Researcher: A loop tryptophan, near several strand tyrosines, marks this site on a DUF1801 domain-containing protein from Polymorphobacter.

The target sequence is: MNPEVDAYIAALPPLRRERLEAARRTIHTAFDDIAESIEWKMPVFRRSGAYVGVASQKSYVSVYLGCSETARRLMSSDPRLKGGKACVNIPDSTPWPEAALQDAIAEALRGS

The starting minibinder is: GESAEEQLERLEKELKKVKSREELEKILESLEEYRPAILEGKNAFKELLTDRADSLGLDDLYDEIIEKSMEAYEKFKNQ

Computed backbone of the complex, before any changes:
């Protein structure tokens, strides 16, 4: 566990803290060799040359998956999820997509 | 070659002239030109672009700037 990531999460409002903690738990449940850091002013989780970024934004949480196919699959689980090509945005008003996010995280961090 | 700081200064000047989504997207298509800035000044690089996207009201481009910057950084540092 990285203290800078701890500090980032601790500074968030309750809903965002809950969601960032959930994402962090999901990542460490999927793999036991995760490196955490603050990069790009957000938590970044790295494994075997792959990465996932998780950022608290104004009205949503962004998950940067590094792969457009992974992002597309996650977005297909709920039409309320939006995003870019390799990023999925989870609005505060949308239920946390725990199972679909678990699948996306496992895929994104599987490595090369 | 151009240092990261020199590139960031030049990028800032270029961004003042950017008035449209298409002009900002053109920069994102040319990230190889900003290798030093991305490798050594990635937070500043990202913020210059996201600030410009915000000033133009291009919220959907905000996350694209971040994801493309992260992808470029990973590519460049492995070369």
């Amino acid at each position: 566990m990285n203290p800078e990531v701890d500090a980032y999460i601790a500074a968030l409002p309750p809903l965002r803290r809950e969601r960032l903690e959930a994402a962090r738990r999901t990542i460490h449940t999927a793999f036991d060799d995760i490196a955490e850091s603050i990069e790009w002013k957000m938590p970044v989780f790295r494994r075997s040359g792959a990465y996932v970024g998780v950022a608290s934004q104004k009205s949503y949480v962004s998950v940067y998956l590094g792969c457009s196919e992974t992002a597309r699959r996650l977005m297909s689980s709920d039409p309320r999820l939006k995003g870019g090509k390799a990023c999925v945005n989870i609005p505060d008003s949308t239920p946390w997509p725990e199972a679909a996010l678990q699948d996306a995280i496992a895929e994104a961090l599987r490595g090369s | 070659g151009e240092s990261a700081e020199e590139q960031l200064e030049r990028l800032e000047k270029e961004l003042k002239k950017v008035k449209s989504r298409e002009e900002l997207e053109k920069i994102l298509e040319s990230l190889e030109e900003y290798r030093p800035a991305i490798l050594e000044g990635k937070n500043a690089f990202k913020e210059l672009l996201t600030d410009r996207a915000d000033s133009l009201g291009l919220d959907d481009l905000y996350d694209e700037i971040i994801e493309k910057s992260m992808e470029a950084y990973e590519k460049f540092k492995n070369q």

How do they meet?

Modeller: Every structure and binding outcome here comes from computation, with nothing measured. The binder's fourth helix lies against target Glu39, Trp40 and Lys41. Its fifth helix also touches Trp40 and crosses target Tyr51, Tyr60 and Tyr64. Each mutant of the binder is compared with the incumbent, the best design so far.

Researcher: What about Lys42 to Glu, Asp63 to Leu and Met70 to Lys together?

Modeller: Lys42 pairs with target Glu39, Asp63 hydrogen-bonds to target Tyr60, Ser62, Tyr64 and Asn89, and Met70 lies against target Trp40, Tyr51 and Tyr64. Predicted affinity falls sharply, and no reliable complex emerges. Charge repulsion, lost hydrogen bonds and disrupted packing could all contribute.

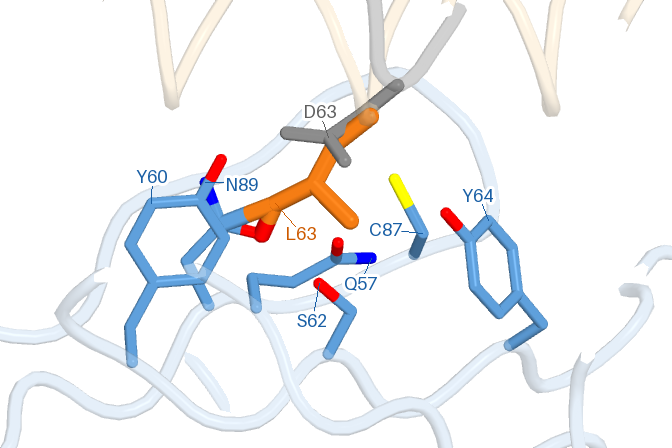
Asp63 to Leu, with the old side chain gray, the new orange, and target residues including Tyr60 and Tyr64 blue. Dashes in these pictures mark polar contacts in a single prediction; the discussion ignores those that don't recur across predictions.

Researcher: And Glu67 to Leu, in the fifth helix?

Modeller: Glu67 touches target Tyr64 and hydrogen-bonds to the backbone of loop residues Lys85 and Ala86. The mutant is a much poorer predicted binder. Leucine still meets Tyr64 and Ala86 but makes neither bond, and nonpolar bulk may be unwelcome beside that polar backbone.

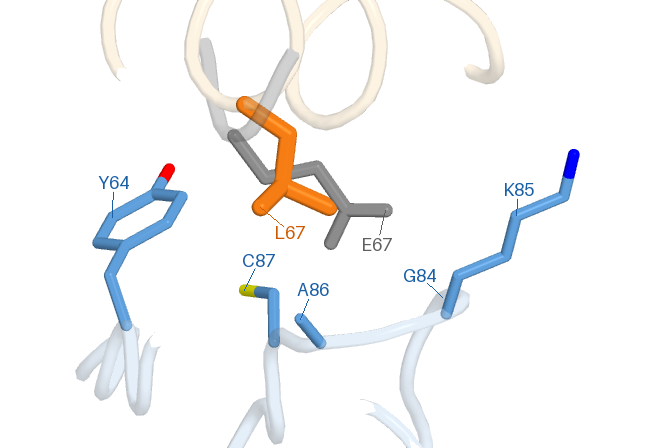
Glu67 to Leu beside target Tyr64, Lys85 and Ala86.

Researcher: What does Glu71 to Gln do?

Modeller: Glu71 only grazes target Tyr51 and Ala86. Predicted binding is essentially unchanged, so the incumbent stays. Glutamine brushes those residues and target Gly66, suggesting that this peripheral charge matters little.

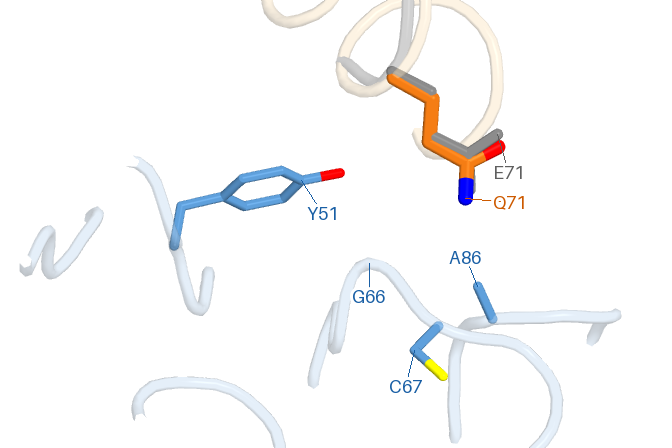
Glu71 to Gln near target Tyr51, Gly66 and Ala86.

Researcher: How about Lys42 to Phe, in the fourth helix?

Modeller: Lys42 rests on target Trp40 while forming its salt bridge to Glu39. This substitution is expected to reduce affinity greatly. No dependable binding arrangement appears, perhaps because an aromatic ring cannot replace the charge pairing.

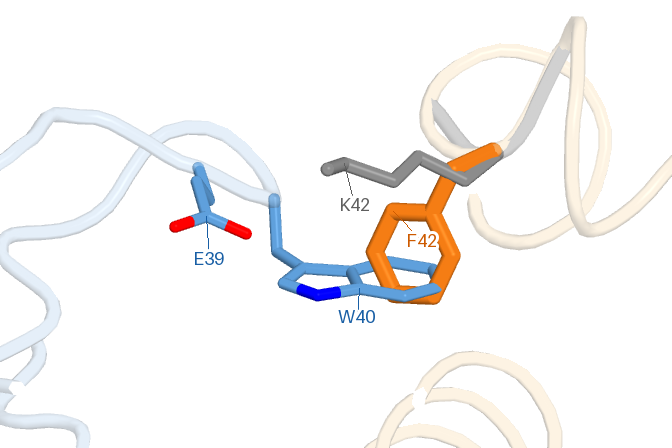
Lys42 to Phe beside target Glu39 and Trp40.

Researcher: And Glu74 to Pro?

Modeller: Glu74 forms a salt bridge with target Arg46 and touches Tyr51. Predicted binding is greatly reduced, leaving the binder's placement uncertain. Proline removes the charge and may also distort the fifth helix, since it lacks a backbone amide hydrogen.

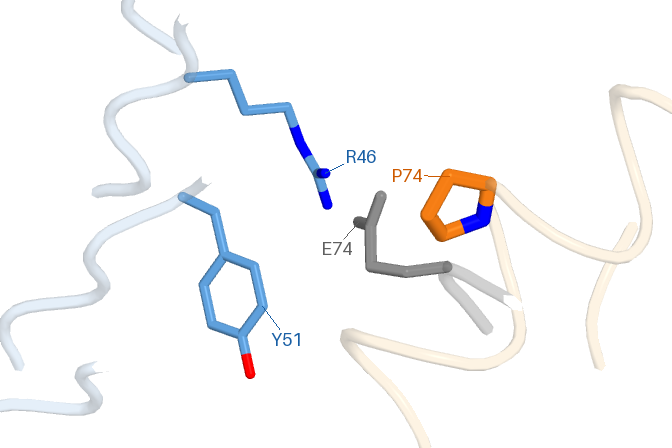
Glu74 to Pro near target Arg46 and Tyr51.

Researcher: What happens with Ile66 to Arg, Ser69 to Phe and Met70 to Asp?

Modeller: Ile66 contacts target Tyr64, Ser69 contacts target Trp40, and Met70 touches both. Predicted affinity falls steeply, with no trustworthy complex. Two new charges may spoil the hydrophobic packing, or phenylalanine may crowd Trp40.

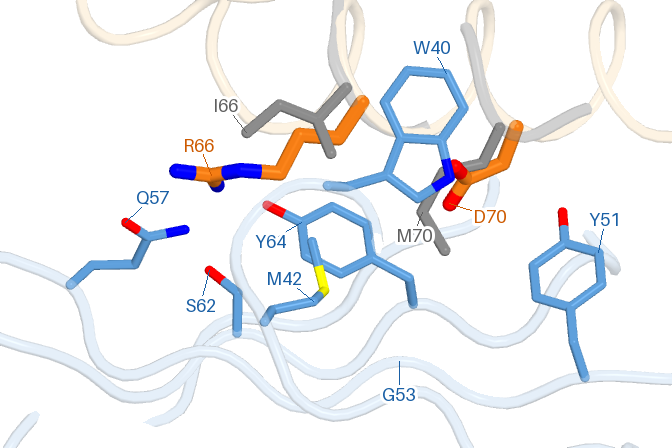
Met70 to Asp and Ile66 to Arg among target Trp40, Tyr51 and Tyr64.

Researcher: And Glu67 to Gln, Met70 to Gln and Glu71 to Lys?

Modeller: Glu67 bonds to the target's Lys85 loop, Met70 sits among the aromatic rings, and Glu71 is peripheral. This is a far poorer predicted binder. Its contacts cannot be assigned reliably, and the combination isolates no single cause.

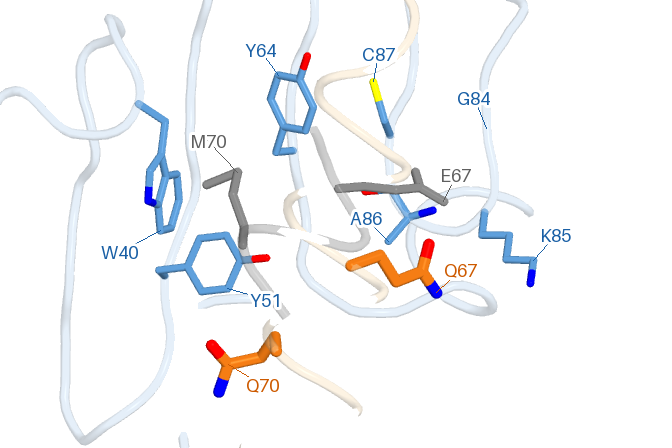
Glu67 to Gln and Met70 to Gln near target Trp40, Tyr64 and Lys85.

Researcher: What about Lys42 to Asp?

Modeller: Lys42 supplies a positive charge opposite target Glu39. Predicted binding is strongly reduced, and the docking becomes uncertain. Aspartate probably repels Glu39 and offers Trp40 less hydrocarbon surface.

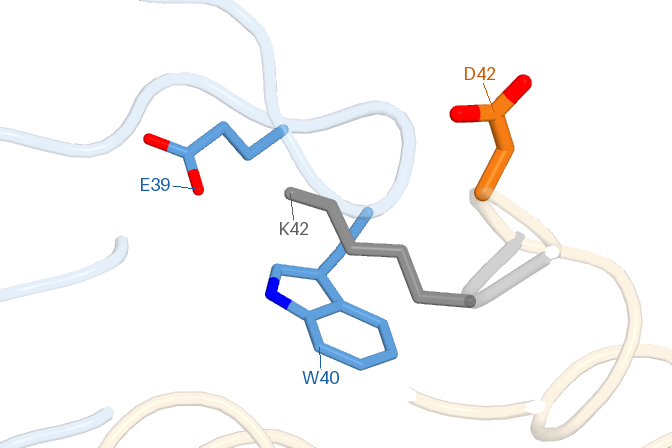
Lys42 to Asp beside target Glu39 and Trp40.

Researcher: What does Met70 to Gln do alone?

Modeller: Met70 spans target Trp40, Tyr51 and Tyr64. Predicted affinity falls sharply even without the accompanying substitutions, and no convincing complex forms. Glutamine is similar in length, so its polar amide is the likely mismatch with these rings.

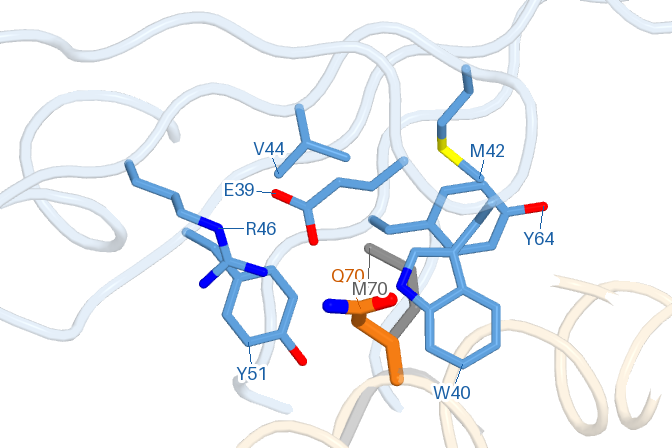
Met70 to Gln among target Trp40, Tyr51 and Tyr64.

Researcher: How about Glu47 to Trp, Asp63 to Val and Glu67 to Phe?

Modeller: Glu47 forms a salt bridge with target Lys41, while Asp63 and Glu67 hydrogen-bond to the target's strands and loop respectively. The combination is expected to reduce affinity severely. The binder has no clear placement, plausibly because hydrophobic side chains cannot supply those polar interactions.

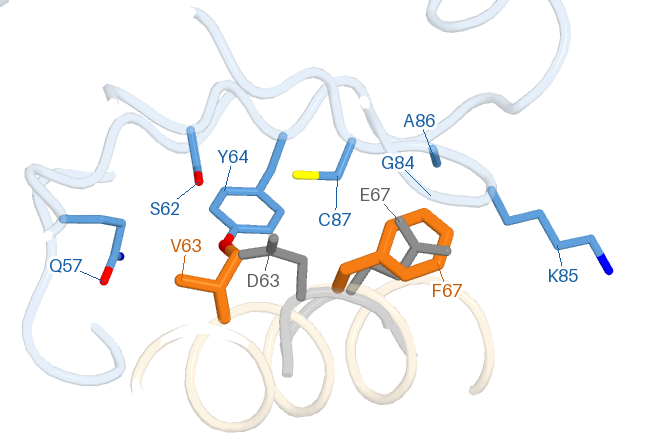
Glu67 to Phe and Asp63 to Val near target Ser62, Tyr64 and Lys85.

Researcher: And Met70 to Gly?

Modeller: Met70 fills the space between target Trp40, Tyr51 and Tyr64. The mutant is a much poorer predicted binder, without a settled orientation. Removing the side chain probably leaves a gap, and glycine may loosen the helix.

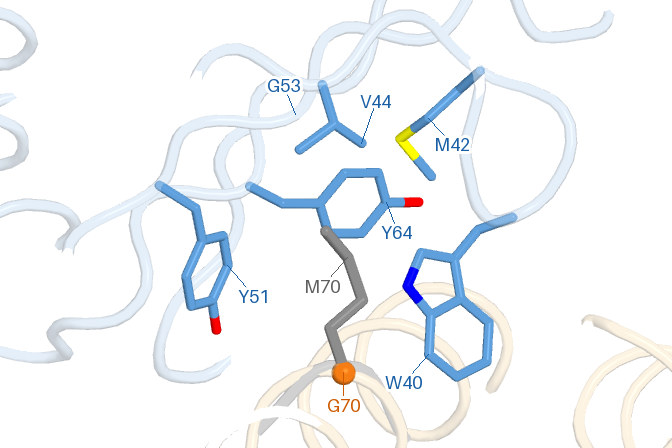
Met70 to Gly among target Trp40, Tyr51 and Tyr64.

Researcher: What about Glu67 to Ser?

Modeller: Glu67 lies on target Tyr64 and bonds to the backbone of Lys85 and Ala86. Predicted affinity rises, and this mutant becomes the incumbent. Serine keeps only the Tyr64 contact, so the contacts alone do not explain the gain. Those hydrogen bonds appear dispensable, and a small polar residue may fit more easily here than glutamate or leucine.

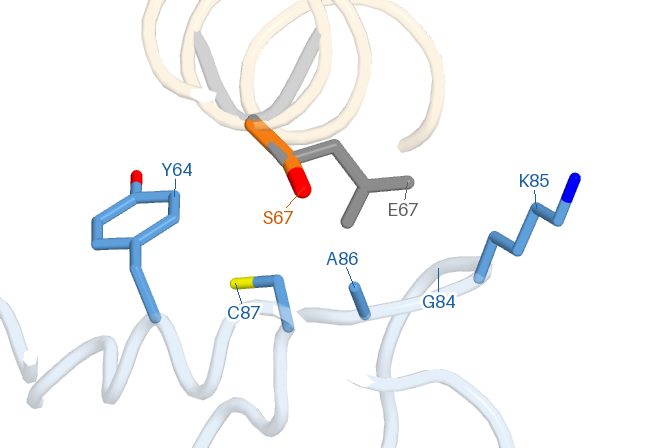
Glu67 to Ser beside target Tyr64, Lys85 and Ala86.

Researcher: With Ser67 carried forward, what does Lys42 to Glu do?

Modeller: Lys42 still pairs with target Glu39 and rests on Trp40. Predicted binding is greatly reduced. Glutamate keeps the Trp40 contact, but the salt bridge disappears, as does binder Asn43's hydrogen bond to the Trp40 backbone. Alongside the phenylalanine and aspartate results, this suggests that the positive charge matters.

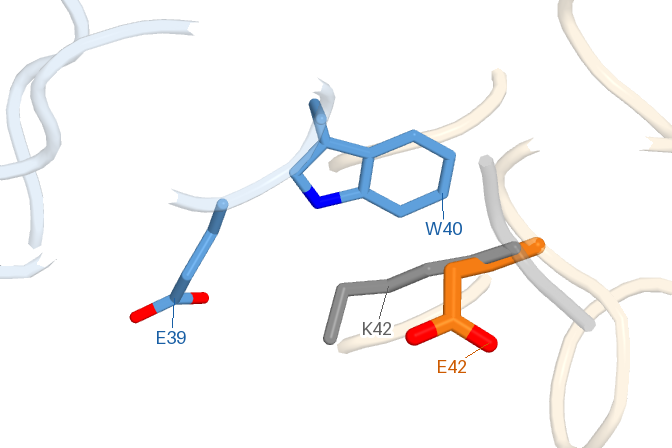
Lys42 to Glu beside target Glu39 and Trp40.

Researcher: And Glu47 to Asp, Asp63 to Glu and Glu64 to Ser?

Modeller: Glu47 pairs with target Lys41, Asp63 bonds to target Tyr60, Ser62, Tyr64 and Asn89, and Glu64 bonds to target Lys85's backbone. Predicted binding is improved, so all three substitutions join the incumbent.

Asp47 keeps the salt bridge, Ser64 makes no lasting contact, and binder Lys46 now lies near the similarly charged target Lys41. Glu63 hydrogen-bonds to Tyr60 and Ser62 while lying against target Tyr60, Tyr64, Cys87 and Asn89. Its extra reach may suit these strands, though no substitution can be credited separately.

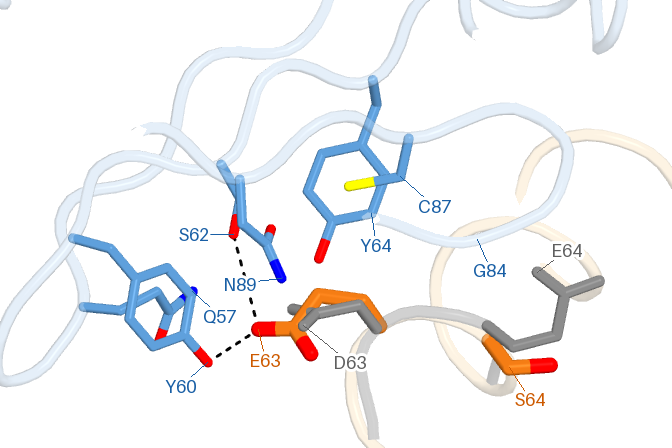
Asp63 to Glu and Glu64 to Ser near target Tyr60, Ser62, Tyr64 and Asn89.

Researcher: What happens with Lys42 to Arg, Glu63 to Asp and Ser69 to Arg?

Modeller: Lys42 pairs with target Glu39, Glu63 bonds to target Tyr60 and Ser62, and Ser69 touches target Trp40. Predicted affinity falls steeply, with no reliable arrangement. The charges at 42 and 63 are preserved, so altered reach or crowding around Trp40 may be responsible.

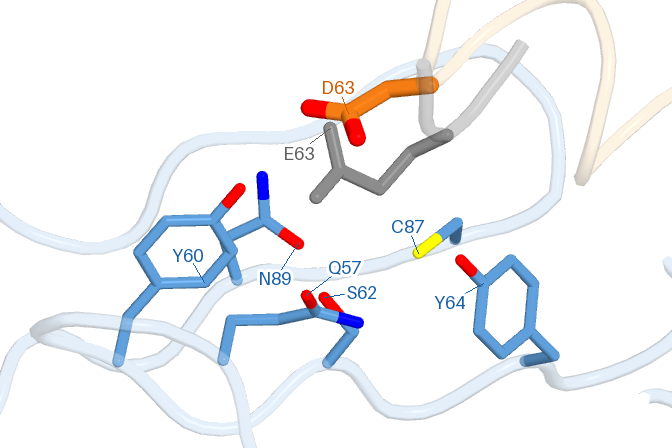
Glu63 to Asp near target Tyr60, Ser62 and Asn89.

Researcher: How about Glu63 to Leu, Ile66 to Leu and Lys68 to Trp?

Modeller: Glu63 bonds to the target's strands, Ile66 rests on target Tyr64, and Lys68 sits near target Lys85. The result is a far poorer predicted binder whose contacts are uncertain. Lost hydrogen bonds or altered packing may outweigh any relief of repulsion between the lysines.

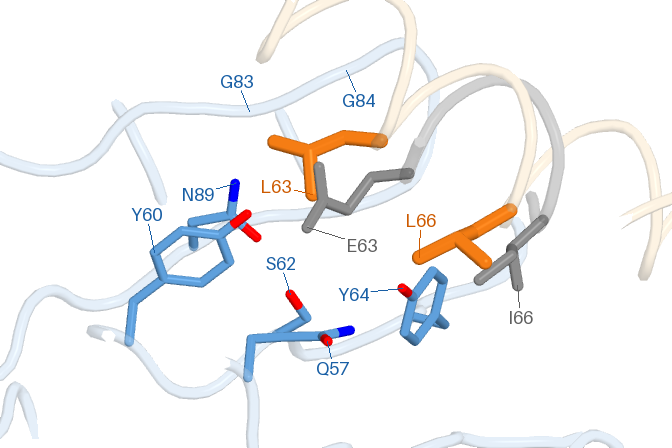
Glu63 to Leu and Ile66 to Leu near target Tyr60, Ser62 and Tyr64.

Researcher: And Tyr73 to Ala?

Modeller: Tyr73 reaches from the fifth helix to target Trp40. Shortening it is expected to reduce affinity greatly. No well-defined complex remains, probably because a methyl group cannot cover the tryptophan as a ring does.

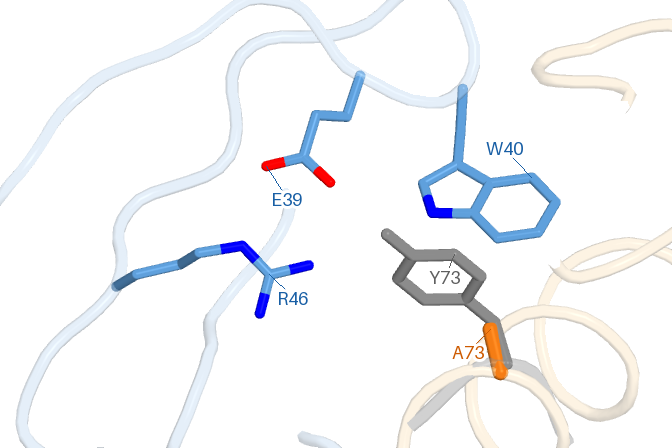
Tyr73 to Ala near target Glu39, Trp40 and Arg46.

Researcher: What about Asn43 to Glu, Glu71 to Phe and Tyr73 to Arg?

Modeller: Asn43 bonds to target Trp40's backbone, Glu71 skims target Tyr51 and Ala86, and Tyr73 leans on Trp40. Predicted binding is strongly reduced, without a credible placement. Disturbing two contacts with the tryptophan is a plausible cause, although Phe71 could contribute.

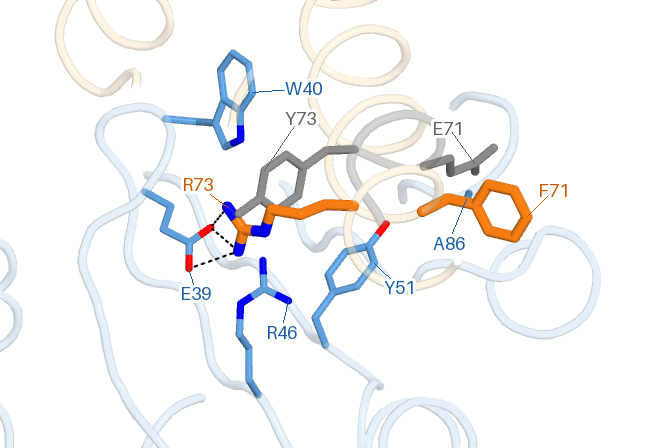
Tyr73 to Arg and Glu71 to Phe near target Trp40, Arg46 and Tyr51.

Researcher: And Asp47 to Glu, Glu63 to Asp and Lys77 to Arg?

Modeller: Asp47 pairs with target Lys41, Glu63 bonds to target Tyr60 and Ser62, and Lys77 lies near target Arg46. Predicted affinity falls sharply. Glu47 keeps the salt bridge, Arg77 still faces a like charge, and binder Lys46 trades its proximity to Lys41 for a bond to target Trp40's backbone. Asp63 only touches target Cys87 and bonds to Asn89. Losing the tyrosine contacts may matter, but aspartate reaches them in the starting design, so length alone is an incomplete explanation.

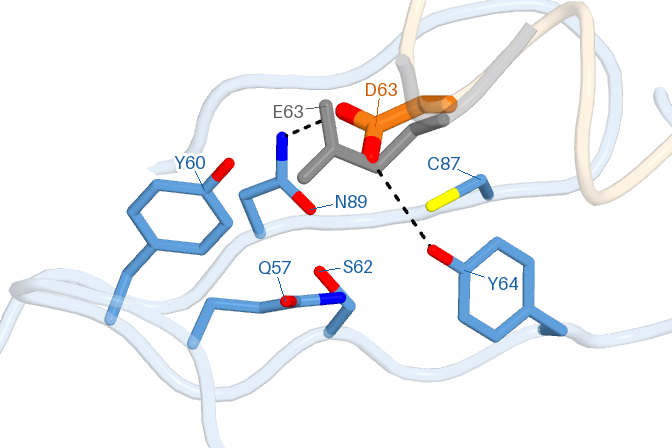
Glu63 to Asp beside target Tyr60, Cys87 and Asn89.

Researcher: Which design is best overall?

Modeller: The incumbent carrying Glu47 to Asp, Asp63 to Glu, Glu64 to Ser and Glu67 to Ser. It is a far better predicted binder than the start, with a confidently modelled interface.

Its sequence is: GESAEEQLERLEKELKKVKSREELEKILESLEEYRPAILEGKNAFKDLLTDRADSLGLDDLYESIISKSMEAYEKFKNQ

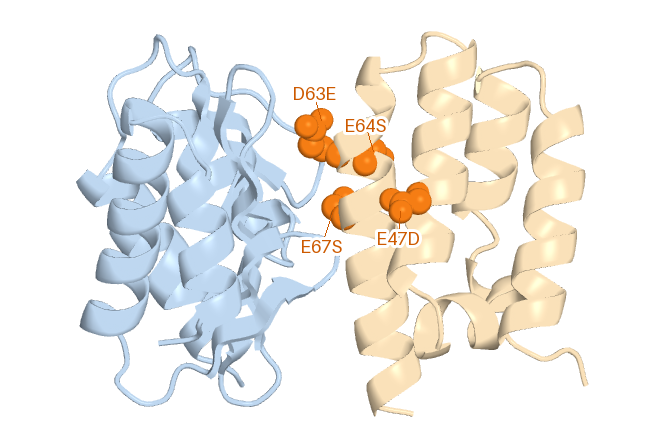
The final complex, with the target pale blue, the binder pale orange and the substituted side chains as orange spheres.

Researcher: What does this target want from a binder?

Modeller: The predictions favor nonpolar and aromatic packing around target Trp40, from binder Met70 and Tyr73, with Met70 also reaching target Tyr51 and Tyr64. Around that core they favor complementary charges: binder Lys42 for target Glu39, Glu74 for target Arg46, and an acid at 47 for target Lys41. Small, polar serine suits binder position 67, and a hydrogen-bonding glutamate suits 63, though the evidence for 47 and 63 comes only from combined substitutions.

They disfavor replacing Lys42 with an acid or phenylalanine, making Met70 polar or removing its side chain, shortening Tyr73, and placing leucine at 67 or proline at 74.